# Fitting a minibinder to the charged and aromatic face of a DUF6883 domain

The target, a DUF6883 domain-containing protein from Comamonadaceae, presented a mixed chemical problem. Flexible lysines and arginines lay among tyrosines and small hydrophobic side chains, so a binder had to cover nonpolar surface without stranding charged groups. All structures and binding outcomes here came from computed predictions, not measurements.

Target sequence: MKPAPLPKERHIEKSKLVEYLLHPVNSRGKLGHFSRYGFNQGNWEALRDSLLRHAQENLVSAVVASQYGTKYIVTGALNTPSGRKPSPVVTAVWQQDTGETGVRFITAYPT

Starting binder, a 63-residue minibinder: METRYVKASFGMYLRLDEDGNAWELLPPGIPPFKVEESITFETLLAEGYTEITKEEAERARYQ

Backbone model:
Amino acid sequence: MKPAPLPKERHIEKSKLVEYLLHPVNSRGKLGHFSRYGFNQGNWEALRDSLLRHAQENLVSAVVASQYGTKYIVTGALNTPSGRKPSPVVTAVWQQDTGETGVRFITAYPT
Amino acid sequence: METRYVKASFGMYLRLDEDGNAWELLPPGIPPFKVEESITFETLLAEGYTEITKEEAERARYQ
């Protein structure tokens, strides 16, 4: 049985990138992985675009439903500004809140 | 042997185990991701985390 596809309406809040994943303290080490491949707070839009492309090009690997909504887990290669090969494999978590048609970005981590 | 749970305002939820490892809680079925070693509860509070209950942490995995 295949997981449901990721909804096409996708939003990534700027603060999730600038104040979390690309933040020197709040990222709790995740910045090290993203910065190695050319991402930083100054080019946060490149990470946004790469994560959106990641969601478009990779299949949902797991779906978790609850009374609060549905989480979608997407794992696959992430395009990066560095051009380093092989491309890093990243797992991203997206949330569709109850009553909404789209998904919002929650987190991403190296796999 | 006391497991504790904390959250950050930017949406990260952590489990602090008895050995001082901090694990980011992820959706059910996905193993937690280790984000710190040898960290104390007091240090996490000083960095702006707030303590939450185990029940709150588990609920957050589904939100």

In the starting model, binder F10 and M12 lay against target Y20, and binder E24 reached target Y20 and K30. Binder E36 and E47 paired with target R28. A binder loop carrying L26, P27, P28 and I30 covered target V64, K71, I73, V93 and Y109, while the binder's C-terminus met target S66, Y68 and K71.

Each design was compared with the template, the best design up to that point. Edits always refer to binder residues.

## E36D

On a first pass, E36D seemed to hurt predicted binding. In the binder's fourth strand, E36 had rested against target R28 and formed a salt bridge with it. Aspartate kept the charge with less reach, which may have mattered, but the variant could not be placed reliably. The starting binder remained the template.

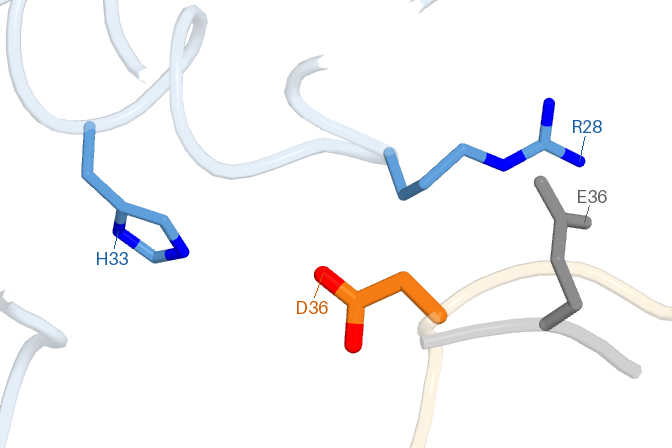
E36D laid onto the earlier pose near target R28 and H33, with the old side chain gray, the new one orange and target residues blue. The close-ups each come from a single predicted structure, whose polar contacts are dashed; only those that persist from model to model count as bonds in the text.

## F10W/P27A/E36D

With F10W/P27A/E36D applied, predicted binding went up. Loop residue W10 kept phenylalanine's contacts with target Y20 and N26 and added a hydrogen bond to the N26 backbone, something an indole NH allows. A27 retained target K71 but gave up I73 and V93, and D36 paired with target R28. Binder Y62 gained target Y68 while losing its backbone hydrogen bond to target S66.

Since E36D alone had fared worse, the gain probably involved one or both other edits. All three entered the template.

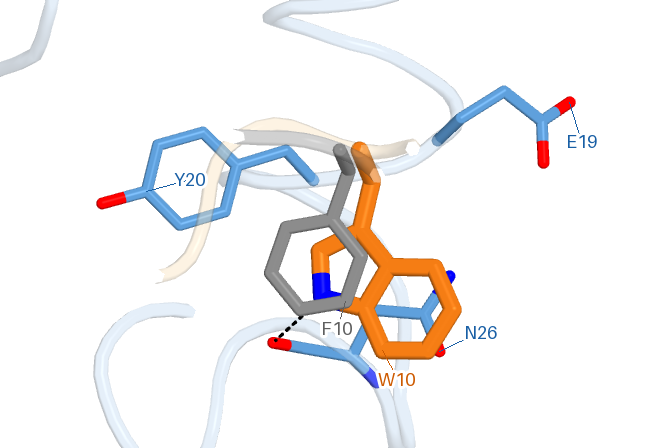
F10W beside target E19, Y20 and N26.

## R61K

Given R61K, the model expected improved binding. R61, in the second helix, had only grazed target K71, whereas K61 hydrogen-bonded to it through the binder backbone. Binder F33 gained target K30, and binder A27 lost K71. Removing the bulky guanidinium may have let the helix end settle. The edit was carried forward.

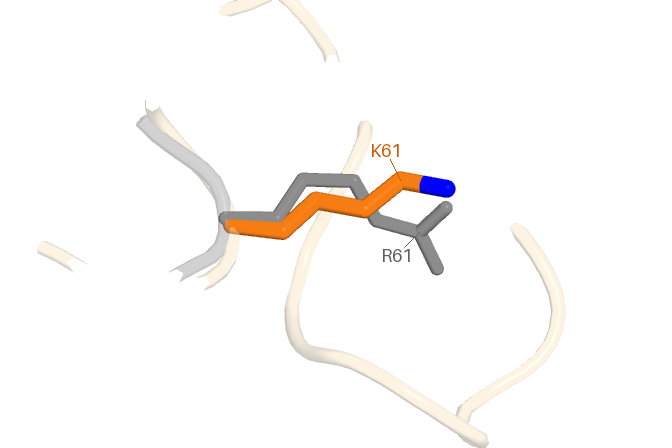
R61K, with no target residue close enough to be drawn.

## F33L/A60G/Q63G

The F33L/A60G/Q63G variant was predicted to bind much worse. L33 traded target K30 and P110 for Y109. G60 gained a backbone hydrogen bond to target K71, while G63 left target Y68 and K71 for K16. Binder W10 lost its hydrogen bond, and binder V35 and D36 lost target R28, although E37 picked it up. The glycines may have loosened the C-terminus, but no edit could be singled out, and none was kept.

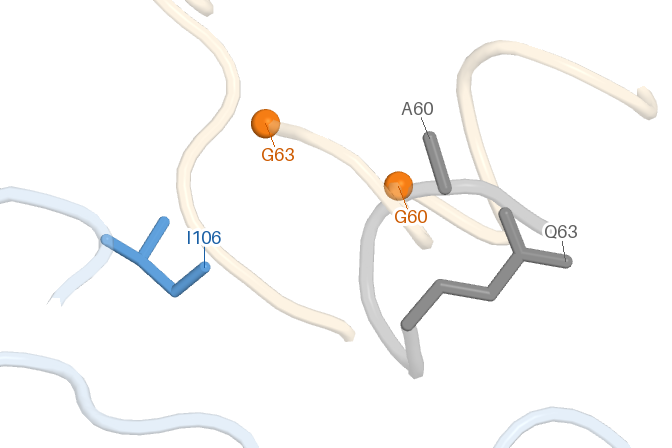
Q63G and A60G near target I106, with the old binder laid onto the new pose.

## W10D/M12S/R59K

When it came to W10D/M12S/R59K, predicted binding got far worse, and no dependable pose emerged. W10 and second-strand M12 had covered target Y20, also touching N26 and R28 respectively, and R59 had leaned on target Y68. Small polar replacements plausibly uncovered Y20, though R59K could have contributed. The template stood.

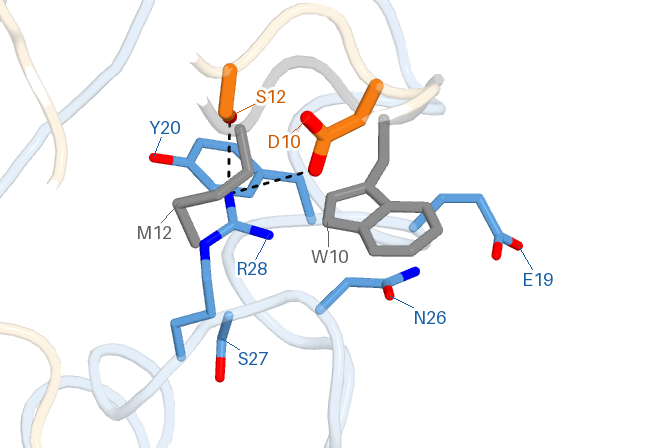
W10D and M12S near target E19, Y20, N26, S27 and R28.

## F33M

F33M seemed to help binding in the model. In the fourth strand, methionine kept target K30 and exchanged P110 for Y109, perhaps because a flexible chain fitted the tyrosine better than a rigid ring did. Binder E37 and I39 engaged target R28, while the D36 salt bridge and W10 hydrogen bond dropped out. M33 joined the template.

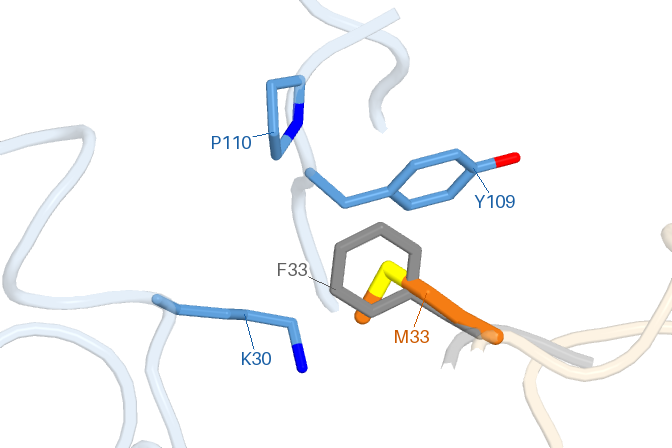
F33M among target K30, Y109 and P110.

## E37S

Once E37S was applied, predicted binding rose. Fourth-strand E37 had formed a salt bridge with target R28, and serine made no lasting target contact. However, binder D36 recovered its bridge to R28 as binder I39 withdrew. The neighbouring acids may have been competing for the same arginine. S37 was retained.

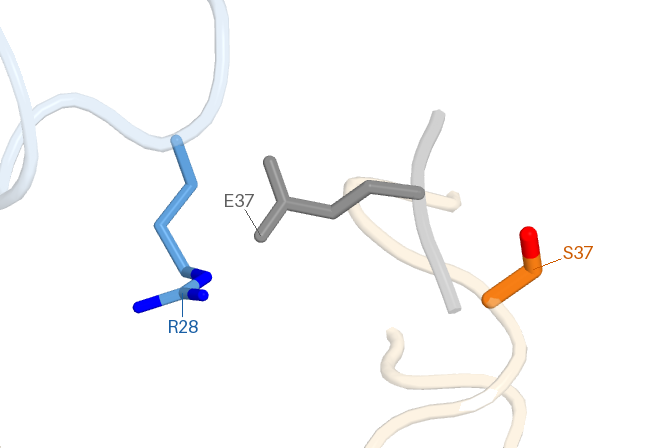
E37S near target R28.

## W10Y/M33E/F41L

For W10Y/M33E/F41L, the model expected sharply diminished binding and gave no trustworthy pose. In the template, W10 again had its hydrogen bond to target N26, M33 lay on target Y109, and first-helix F41 had no stable target contact. Losing the indole, putting charge against Y109 or disturbing the binder's fold could each have been responsible. The edits were discarded.

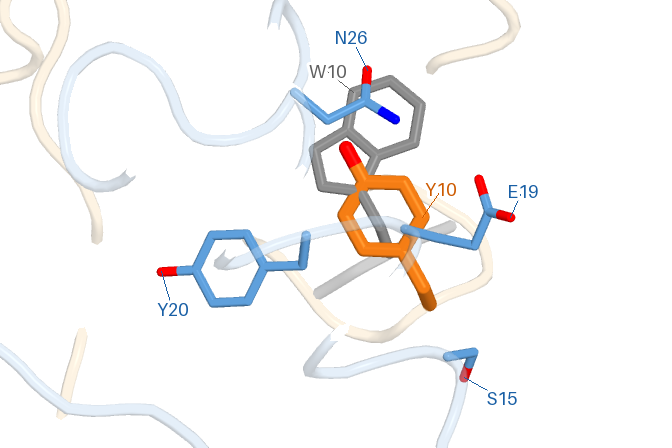
W10Y near target S15, E19, Y20 and N26.

## L26W

The L26W variant bound far worse by prediction, with its placement unresolved. Loop residue L26 had nestled against target Y109. Tryptophan was also hydrophobic, so its bulk and rigid shape were the likelier problem. Leucine stayed.

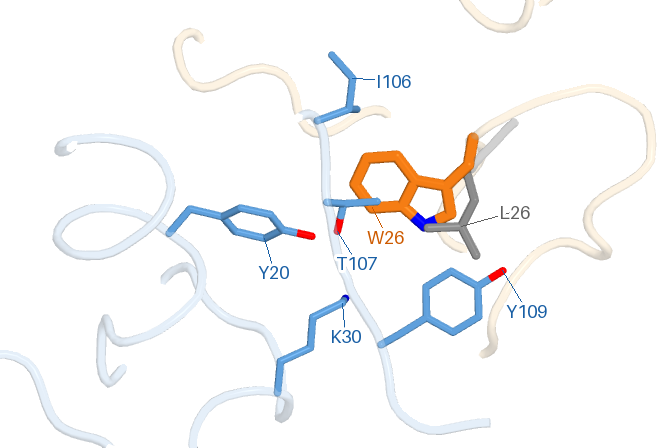
L26W among target Y20, K30, I106, T107 and Y109.

## E24V

As for E24V, predicted binding fell steeply, and the pose became uncertain. From the third strand, E24 had hydrogen-bonded to target Y20 and formed a salt bridge with target K30. Valine could do neither, which probably left those polar groups poorly satisfied. The template kept glutamate.

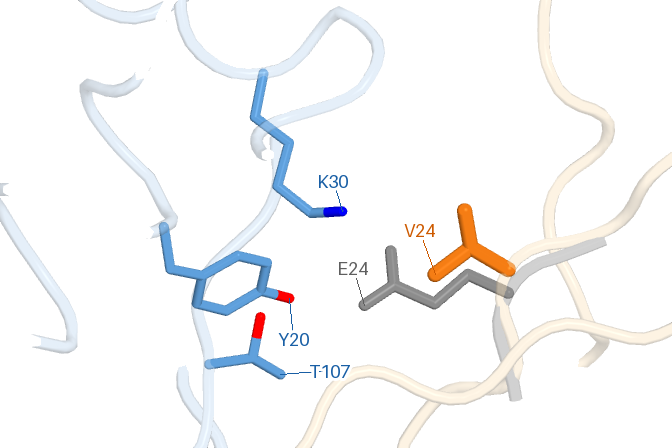
E24V laid onto the earlier pose near target Y20, K30 and T107.

## E24I/L26Q/E47H

E24I/L26Q/E47H appeared to hurt modelled binding badly, leaving no reliable pose. The edits removed the carboxylate serving target Y20 and K30, the leucine on target Y109, and the first-helix acid paired with target R28. The result agreed with E24V, but the damage could not be apportioned. Nothing was kept.

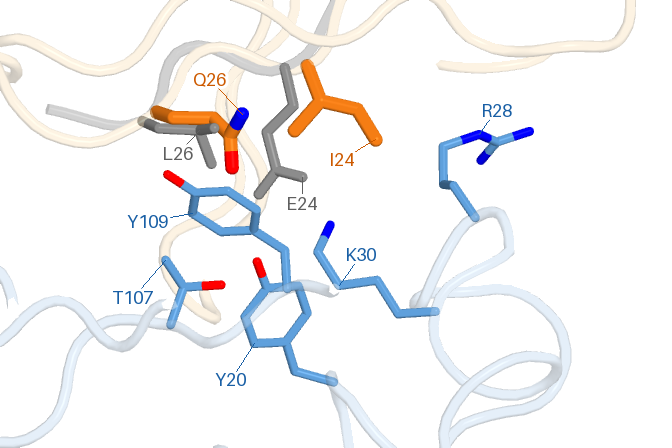
E24I and L26Q laid onto the earlier pose near target Y20, R28, K30, T107 and Y109.

## E24K

With E24K in place, predicted binding dropped far below the template's, again without a credible pose. Lysine replaced the acid facing target K30 with a like charge. Together with the valine result, this suggested that the position needed its carboxylate, and that length and polarity were not enough. E24 remained.

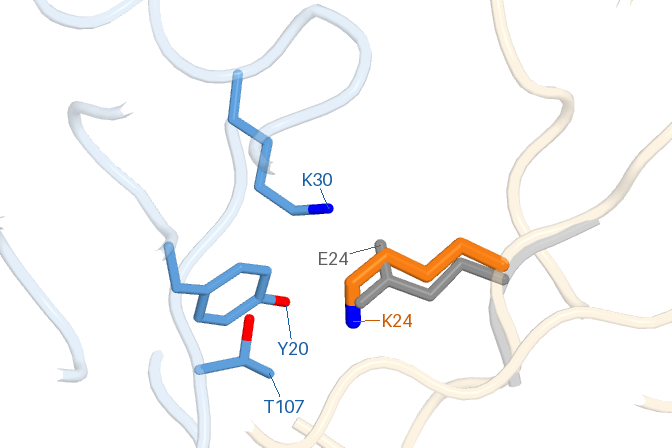
E24K laid onto the earlier pose near target Y20, K30 and T107.

## D36E/Y49W/Y62F

Given D36E/Y49W/Y62F, expected binding was greatly diminished, and the binder's position was unclear. D36 had paired with target R28, and loop residue Y49 had only brushed target N26 and R28. Second-helix Y62 had lain across target V64, S66 and Y68, with a backbone hydrogen bond to target Q95. These contacts did not explain why such conservative edits cost so much. The template was unchanged.

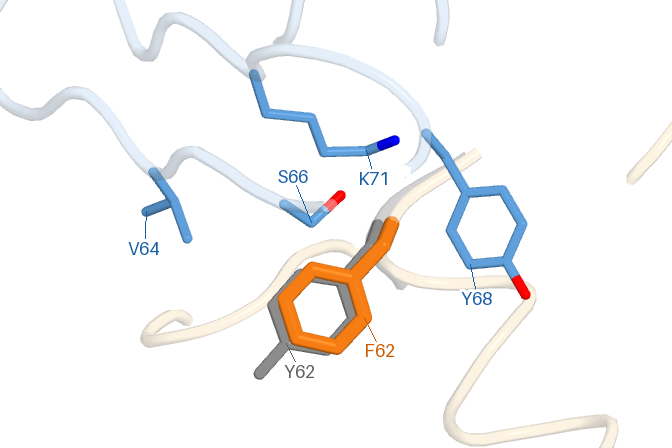
Y62F near target V64, S66, Y68 and K71.

## K61L

The K61L variant was predicted to bind about as well as the template. Leucine preserved the backbone hydrogen bond to target K71, although binder I30 lost target I73 and Y109. Lysine's charge therefore seemed dispensable, and the earlier gain more likely came from removing arginine. K61 stayed.

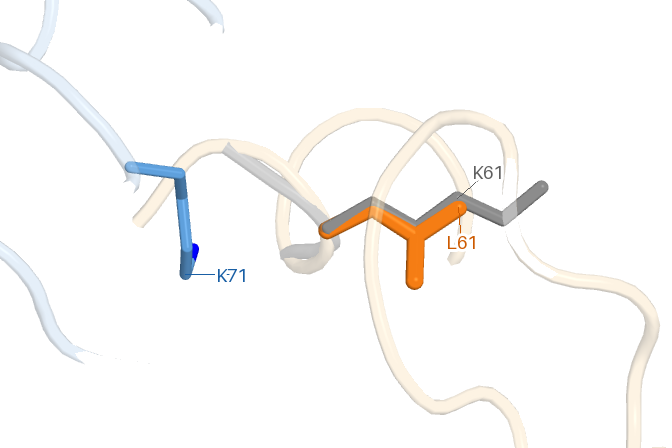
K61L beside target K71.

## A27P

In the case of A27P, predicted binding got much worse. Alanine now touched target V93, and the restored proline reached K71 and I73 as well. Yet binder I30 lost target Y109, and binder K61 lost its backbone bond to target K71. The ring may have held neighbouring segments off the surface despite making more local contact. Alanine was kept.

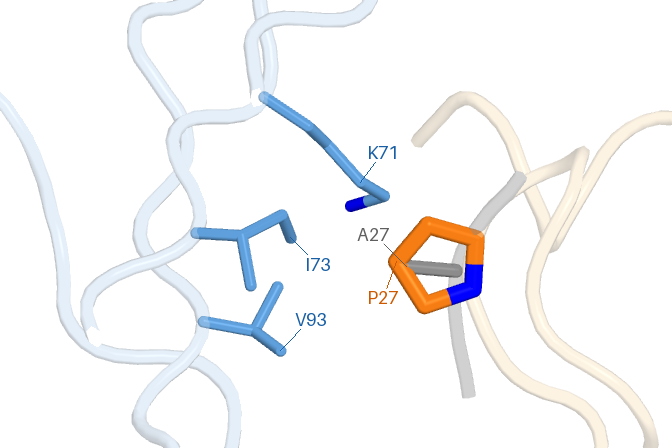
A27P against target K71, I73 and V93.

## L44F

L44F seemed to hurt predicted binding. Both side chains, in the first helix, only skimmed target R28, but binder D36 lost its salt bridge to that arginine. The larger ring may have disturbed the arrangement around R28 while adding nothing. L44 remained.

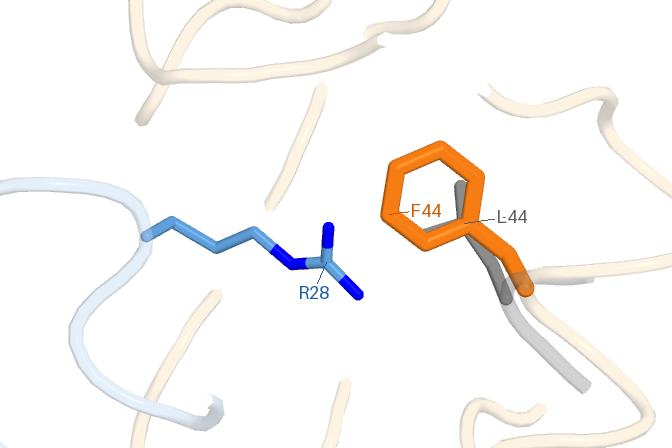
L44F near target R28.

## D36I

When D36I was applied, predicted binding went down sharply. Isoleucine lay against target R28 but could not replace the salt bridge. Nonpolar contact apparently substituted poorly for an acid here, so D36 was retained.

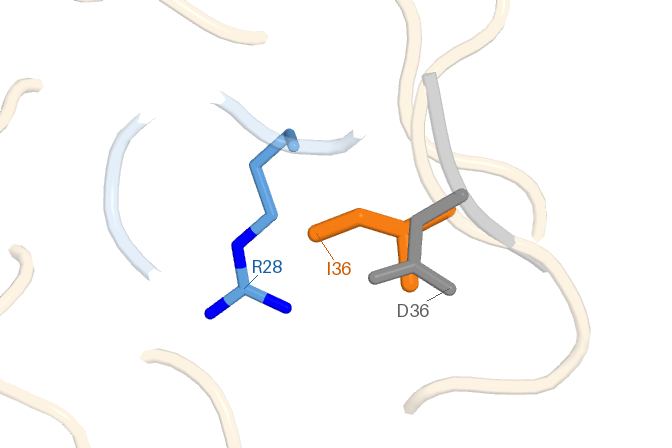
D36I beside target R28.

## P28A/E47K/Y49G

Under P28A/E47K/Y49G, the model expected far weaker binding and settled on no convincing pose. P28 had touched target V64, E47 had paired with target R28, and Y49 had been marginal to the interface. Reversing the charge beside R28 was a plausible cause, though both loop edits could also have added unhelpful flexibility. None was adopted.

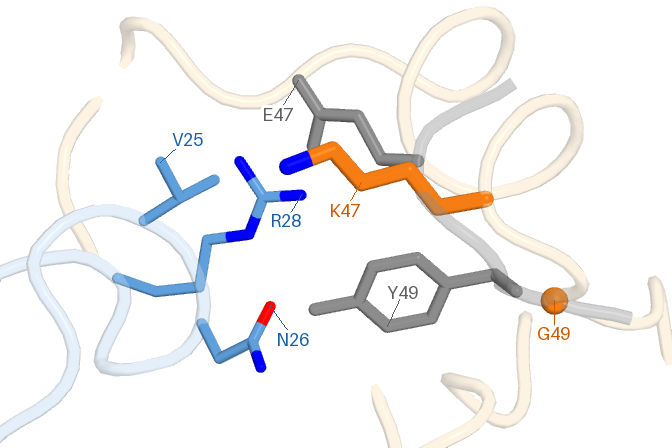
E47K and Y49G near target V25, N26 and R28.

## A27W

The A27W variant was expected to bind much worse and could not be positioned with confidence. Tryptophan put a large ring system where alanine had met target V93. As with proline, the position appeared to have little room to spare. The template kept A27.

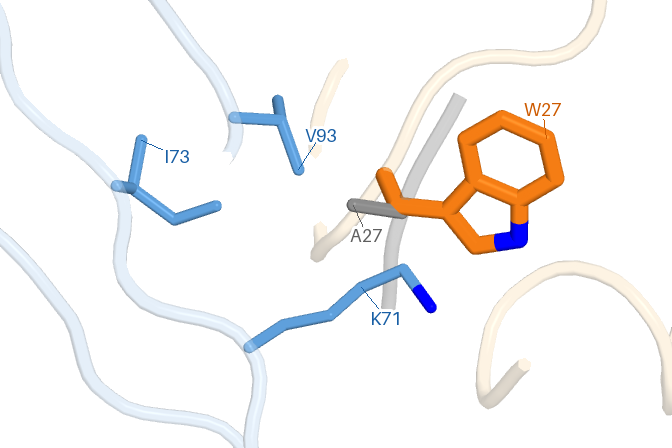
A27W near target K71, I73 and V93.

## The resulting design and what the target favored

The best design carried F10W/P27A/F33M/E36D/E37S/R61K. It was predicted to bind far better than the starting binder, with a confidently modelled interface.

Final sequence: METRYVKASWGMYLRLDEDGNAWELLAPGIPPMKVDSSITFETLLAEGYTEITKEEAERAKYQ

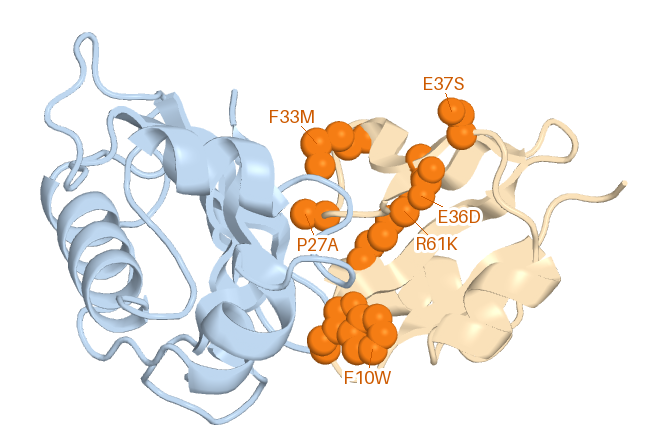
The whole final complex, with the target pale blue, the binder pale orange and the side chains that differ from the start as orange spheres.

The predictions favored well-placed acids against the target's basic residues: binder E24 at target Y20 and K30, and binder D36 and E47 at target R28. Position 24 accepted neither valine nor lysine, and position 36 did poorly with isoleucine. Aspartate's merit over glutamate there was not established, and a further acid at 37 was less favorable than serine.

Nonpolar contacts called for fit more than bulk. The model favored alanine at binder position 27 against target V93, with L26 and M33 against target Y109. Binder W10 and M12 covered target Y20, P28 and I30 met target V64 and I73, and Y62 and Q63 met target Y68, although those residues were never tested individually. Binder position 61 bonded to target K71 through its backbone and accepted lysine or leucine.

The predictions argued against tryptophan at binder positions 26 and 27, proline at 27, phenylalanine at 44, and removing the acid at 24 or 36.